The target is a DUF4367 domain-containing protein from Faecalibacterium. Its site is a stretch of β-strands and adjoining loops, and the binder is a 119-residue nanobody.

Target sequence: IEMQLTYQMDGEPLEQLPNGYSDHYVPDGFERDYERGYDNEISFLHAYVDANDKSIFYYVDCSVIQDYGQIETFDNEHTVYERIKVGTADATLGTNNSGGRTGYVLVWEKDGISHTIIGKISREELLRIAESIS

Starting binder: DVQLVESGGGLVQAGGSLRLSCAASGFAISESLMYWGRQAPGKGREWVSGIKAFYGETYYADSVKGRFTISRDNAKNTLYLQMNNLKPEDTALYYCARLDVWHNGKLYWGQGTQVTVSS

All structures and binding effects here are computed predictions, not measurements. Numbering is sequential along each chain, without an antibody scheme. Each design mutates the reference, meaning the best binder so far.

Binder Trp102, in CDR3, rests against target Asn96, Gly103, Tyr104, Val105 and Ile118, and its backbone hydrogen-bonds to Lys120. Does Trp102→Leu affect binding at all?

Prediction: Yes, it weakens it. No reliable complex emerges, possibly because leucine cannot cover the surface that tryptophan spans.

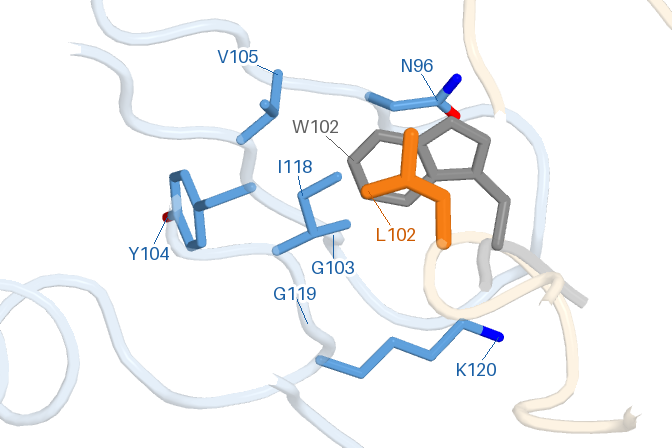
Trp102→Leu, with the old side chain gray, the new one orange, and target residues including Asn96, Tyr104 and Ile118 blue. The close-ups each come from a single predicted structure, whose polar contacts are dashed; the discussion ignores those that don't recur across predictions.

Binder Phe54, in CDR2, sits among target Leu5, Phe74, Tyr81, Val105, Val107, Thr116 and Ile118. Is Phe54→Tyr favourable or unfavourable for binding?

Prediction: Strongly favourable, and this becomes the reference. The ring keeps much of its packing, reaches target Met3 and hydrogen-bonds to Tyr81. The added hydroxyl probably helps by finding a polar partner in a largely hydrophobic patch.

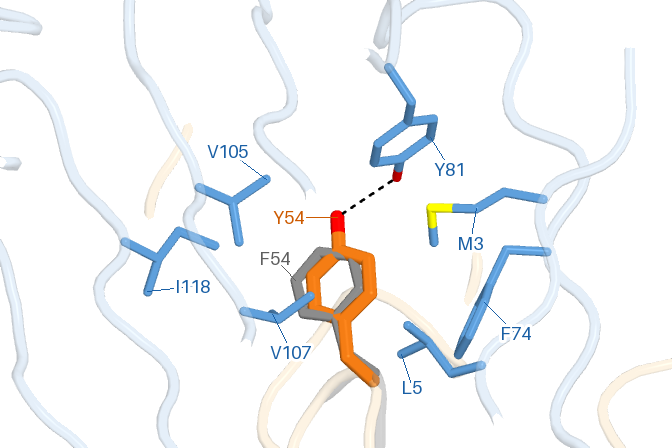
Phe54→Tyr among target Met3, Phe74, Tyr81 and Val107.

Binder His103, in CDR3, touches target Gly99. What consequence does His103→Asp have for binding?

Prediction: Binding becomes stronger, and the mutation is kept. Aspartate makes no lasting contact, and binder Leu99 loses target Tyr59, so the contacts do not explain the gain.

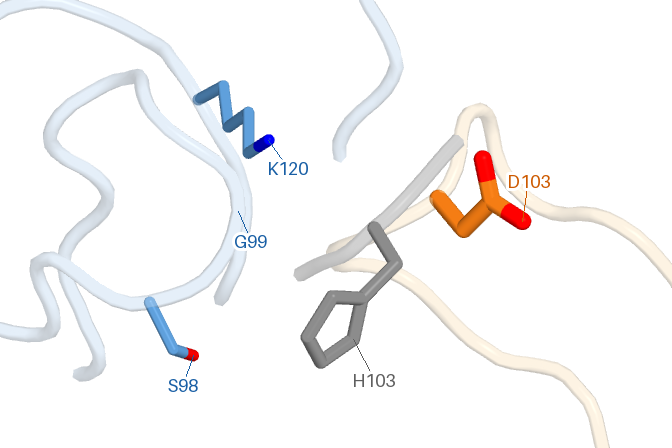
His103→Asp near target Ser98, Gly99 and Lys120.

In CDR3, binder Val101 contacts target Phe57, Tyr59 and Ile118, while binder Asn104 touches target Ser55 and bonds through its backbone to Arg36. Does Val101→Tyr/Asn104→Tyr leave binding intact?

Prediction: No, it impairs binding severely. Binder Tyr104 gains contacts, including a hydrogen bond to target Asp33, but binder Tyr101 loses target Phe57 and the nanobody shifts. The added bulk may unseat it, though neither mutation can be blamed alone.

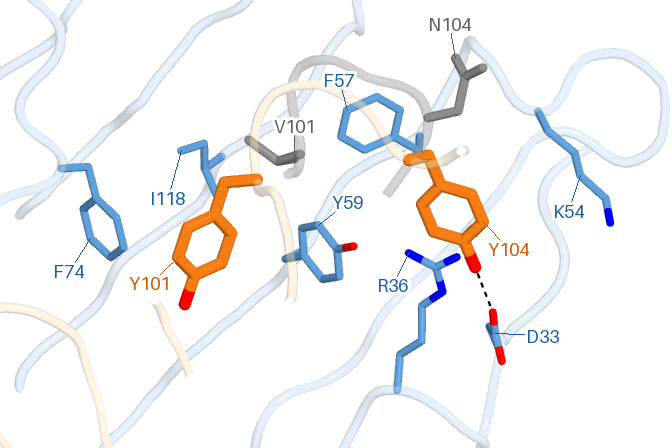
Val101→Tyr/Asn104→Tyr with target Asp33, Arg36, Phe57 and Tyr59.

Binder Tyr55, in CDR2, lies against target Leu5, Tyr7, Val107, Trp108 and Ser114, hydrogen-bonding to the backbones of Trp108 and Glu109. Is the Tyr55→Val design a poorer binder than the reference?

Prediction: Yes, a far poorer one. Valine touches only target Val107, and the binder moves. It is probably too short for this patch, and its side chain cannot form hydrogen bonds.

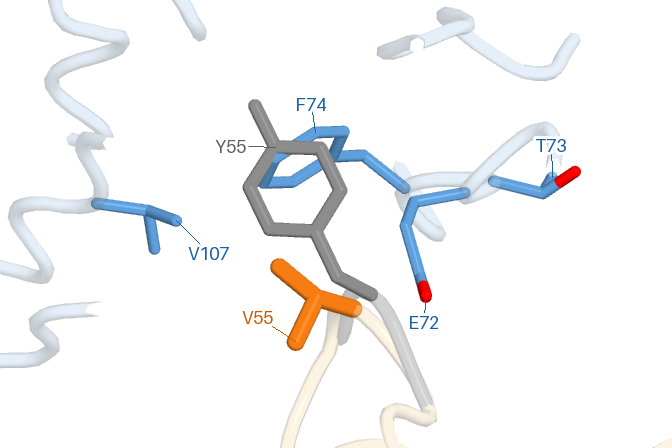
Tyr55→Val near target Phe74 and Val107, with the old binder laid onto the new pose.

Binder Tyr55 also hydrogen-bonds through its backbone to target Tyr7, as binder Gly105, in CDR3, does to target Arg36. Does Tyr55→Pro/Gly105→Asp do anything to binding?

Prediction: Yes, it weakens it greatly. The binder cannot be placed with confidence. Proline removes both the aromatic ring and the backbone NH, and aspartate may restrict a loop that needs glycine, but their effects cannot be separated.

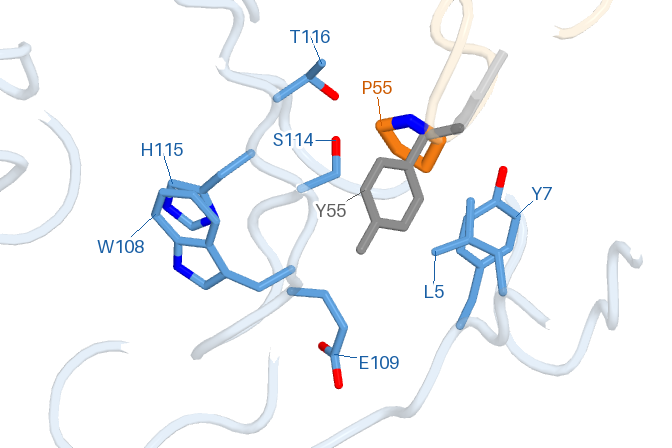
Tyr55→Pro near target Tyr7, Trp108 and Glu109, with the variant laid onto the earlier pose.

Binder Ser30, in CDR1, touches target Phe74. Is Ser30→Asp favourable or unfavourable for binding?

Prediction: Strongly unfavourable. No dependable bound arrangement is found. A negative charge may be poorly tolerated beside the target's hydrophobic Phe74 and acidic Asp75.

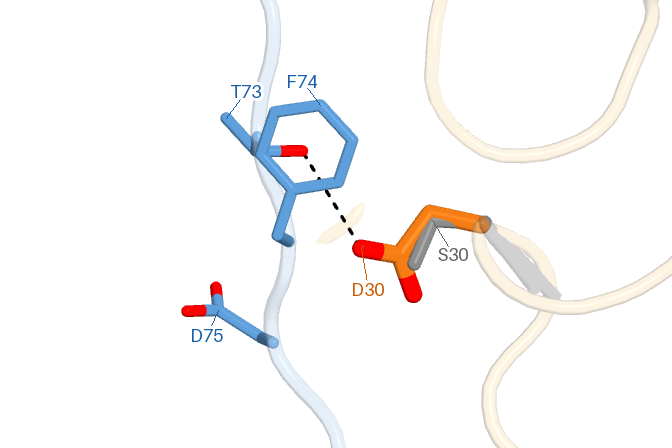
Ser30→Asp beside target Thr73, Phe74 and Asp75.

Binder Ala28, also in CDR1, has no stable target contact, while Ser30 still meets target Phe74. What does Ala28→Val/Ser30→Tyr do to binding?

Prediction: Binding becomes stronger, and both mutations are carried forward. Val28 reaches target Asn76, while Tyr30 lies against target Thr73 and hydrogen-bonds to the backbone of Phe74. The larger, uncharged side chains plausibly extend the interface, though their individual shares are unknown.

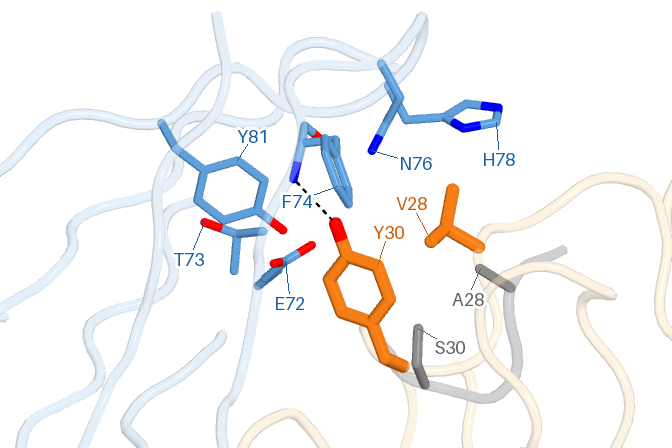
Ala28→Val/Ser30→Tyr with target Thr73, Phe74 and Asn76.

Binder Lys52, in CDR2, forms a salt bridge with target Asp61 and hydrogen bonds to Tyr38, Ser43 and Ser63. Does Lys52→Gln leave binding intact?

Prediction: No, it impairs binding. Glutamine hydrogen-bonds to target Asp61 and Ser114, but a neutral amide apparently cannot replace the charge pairing.

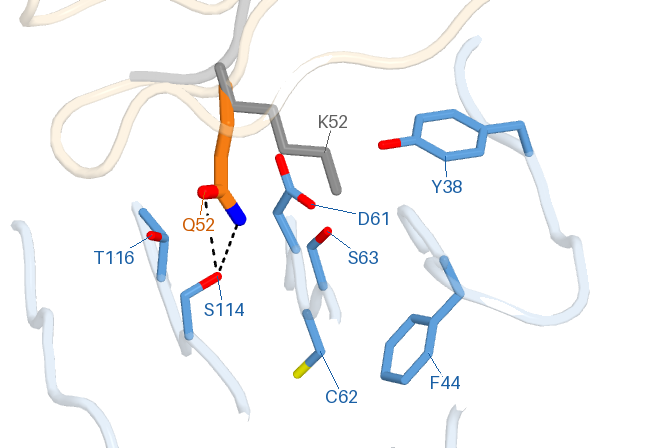
Lys52→Gln among target Tyr38, Asp61, Ser63 and Ser114.

Binder Asn104 now touches target Lys54 and Ser55, with its backbone still bonded to Arg36. Is the Asn104→Gly design a poorer binder than the reference?

Prediction: No, it is a better binder and becomes the reference. Glycine keeps the bond to target Arg36 and adds a backbone-to-backbone hydrogen bond with Ser55. Shedding the side chain may let the main chains approach more closely.

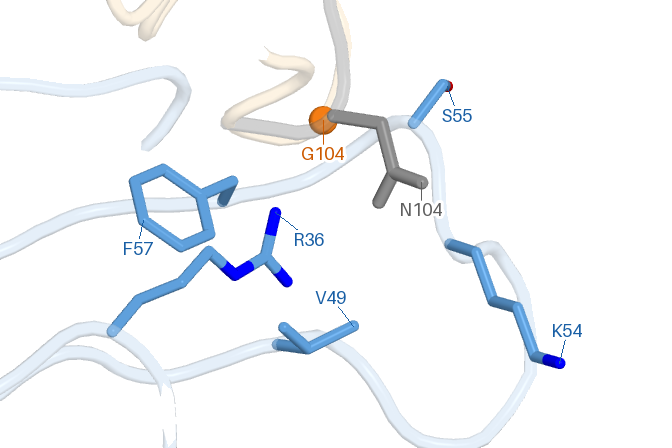
Asn104→Gly near target Arg36, Lys54 and Ser55.

Binder Leu99, in CDR3, leans on target Phe57. Does Leu99→Val change binding at all?

Prediction: Yes, it weakens it. Valine still touches target Phe57, but binder Leu33 loses target Tyr59 and binder Tyr30 changes partners. The shorter side chain may support the surrounding packing less well.

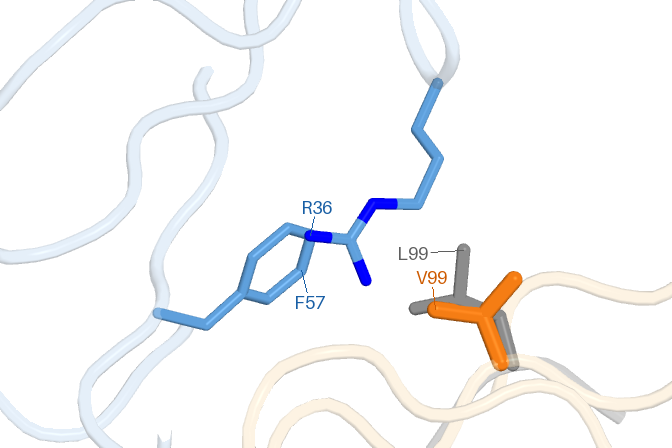
Leu99→Val beside target Arg36 and Phe57.

In CDR1, binder Tyr30 engages target Thr73 and Phe74, and binder Leu33 contacts target Leu45 and Tyr59. Is Tyr30→Gly/Leu33→Tyr favourable or unfavourable for binding?

Prediction: Unfavourable. Gly30 only grazes target Phe74. Tyr33 keeps target Leu45, loses Tyr59, reaches Ile118 and hydrogen-bonds to Asp61. Either lost packing at position 30 or crowding at 33 could be responsible.

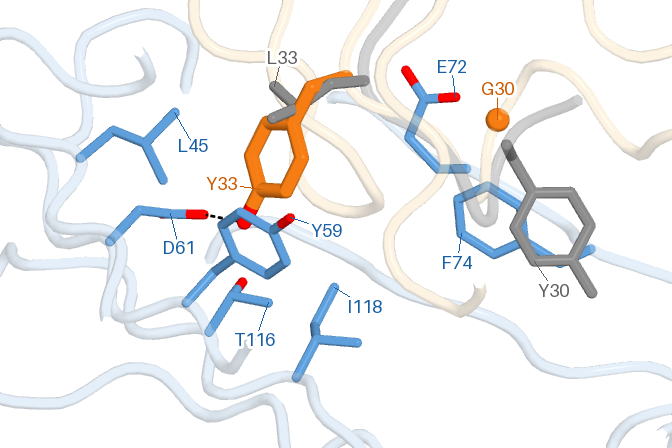
Tyr30→Gly/Leu33→Tyr with target Leu45, Tyr59, Asp61 and Phe74.

Binder Val101 remains nestled against target Phe57, Tyr59 and Ile118. What consequence does Val101→Asp have for binding?

Prediction: Binding becomes much weaker. Aspartate retains only target Ile118, and burying a charge against this hydrophobic patch is probably costly.

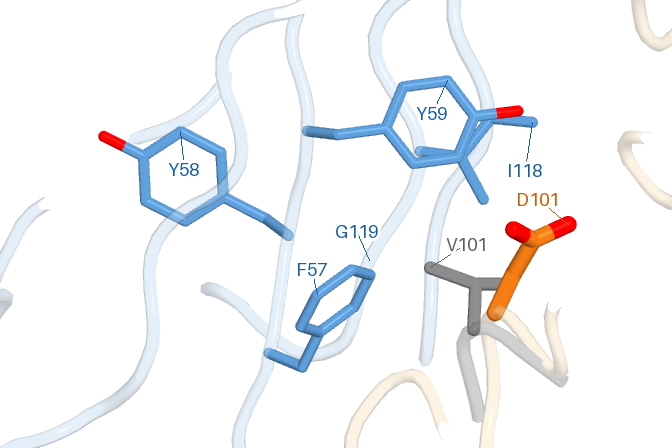
Val101→Asp among target Phe57, Tyr59 and Ile118.

The binder's own Tyr59, in CDR2, rests on target Tyr38. Does Tyr59→Phe leave binding intact?

Prediction: Yes, essentially untouched, so the reference stays. Phenylalanine keeps the same contact, suggesting that the hydroxyl adds little here.

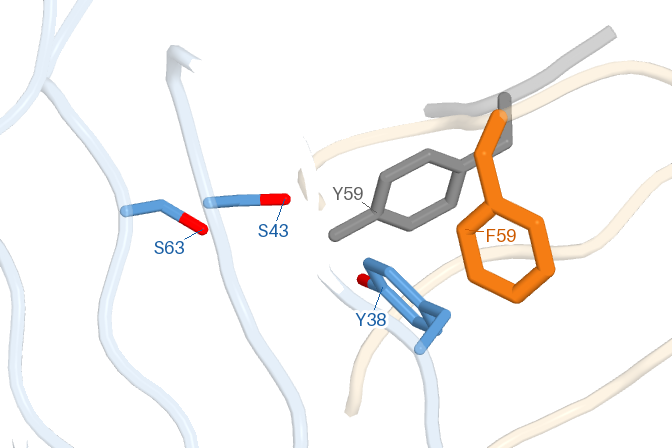
Binder Tyr59→Phe near target Tyr38, Ser43 and Ser63.

Binder Trp102 now spans target Asn96, Gly103, Tyr104, Ile118, Gly119 and Lys120. Is the Trp102→Phe design a poorer binder than the reference?

Prediction: Yes, a poorer binder. Phenylalanine keeps most contacts, including the backbone bond to target Lys120, but loses Tyr104. Together with the leucine result, this suggests that the full breadth of the indole ring matters.

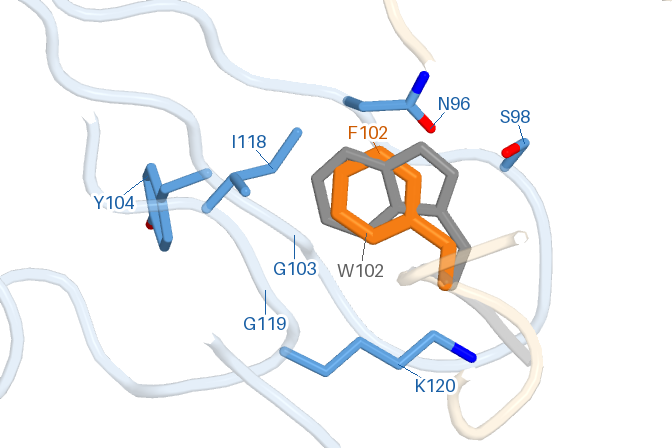
Trp102→Phe among target Asn96, Tyr104, Ile118 and Lys120.

The best design overall carries Ala28→Val/Ser30→Tyr/Phe54→Tyr/His103→Asp/Asn104→Gly. It is predicted to bind far better than the start, with a confidently modelled interface.

Final binder: DVQLVESGGGLVQAGGSLRLSCAASGFVIYESLMYWGRQAPGKGREWVSGIKAYYGETYYADSVKGRFTISRDNAKNTLYLQMNNLKPEDTALYYCARLDVWDGGKLYWGQGTQVTVSS

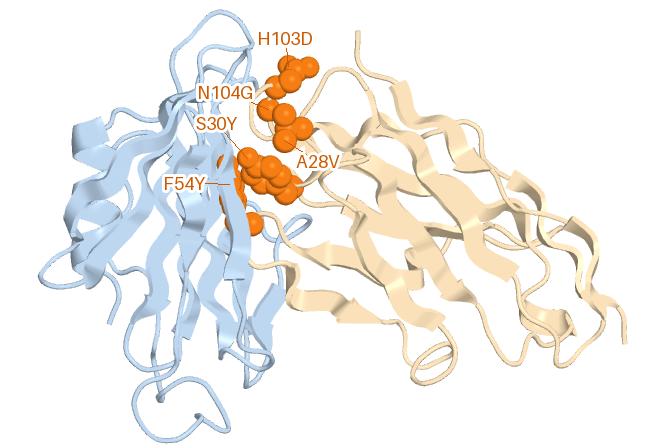
The final complex, with the target pale blue, the binder pale orange, and side chains that differ from the start as orange spheres.

The predictions favour a binder anchored by large aromatics: Tyr54 bonding to target Tyr81, Tyr55 reaching the backbone of target Trp108, and Trp102 covering the patch around target Tyr104 and Ile118. They also favour a positive Lys52 opposite target Asp61, and hydrophobic Leu99 and Val101 against target Phe57. Elsewhere in the binder, they prefer Val28 and Tyr30 as a pair, Gly104 for backbone bonding, and Asp103 for unclear reasons, while position 59 accepts tyrosine or phenylalanine.

On the same predictions, a binder should avoid aspartate at 30 or 101, smaller side chains at 55, 99 or 102, and loss of the charge at 52. Tyrosine at 33, 101 or 104, glycine at 30 and aspartate at 105 are also suspect, although each appears only alongside another mutation.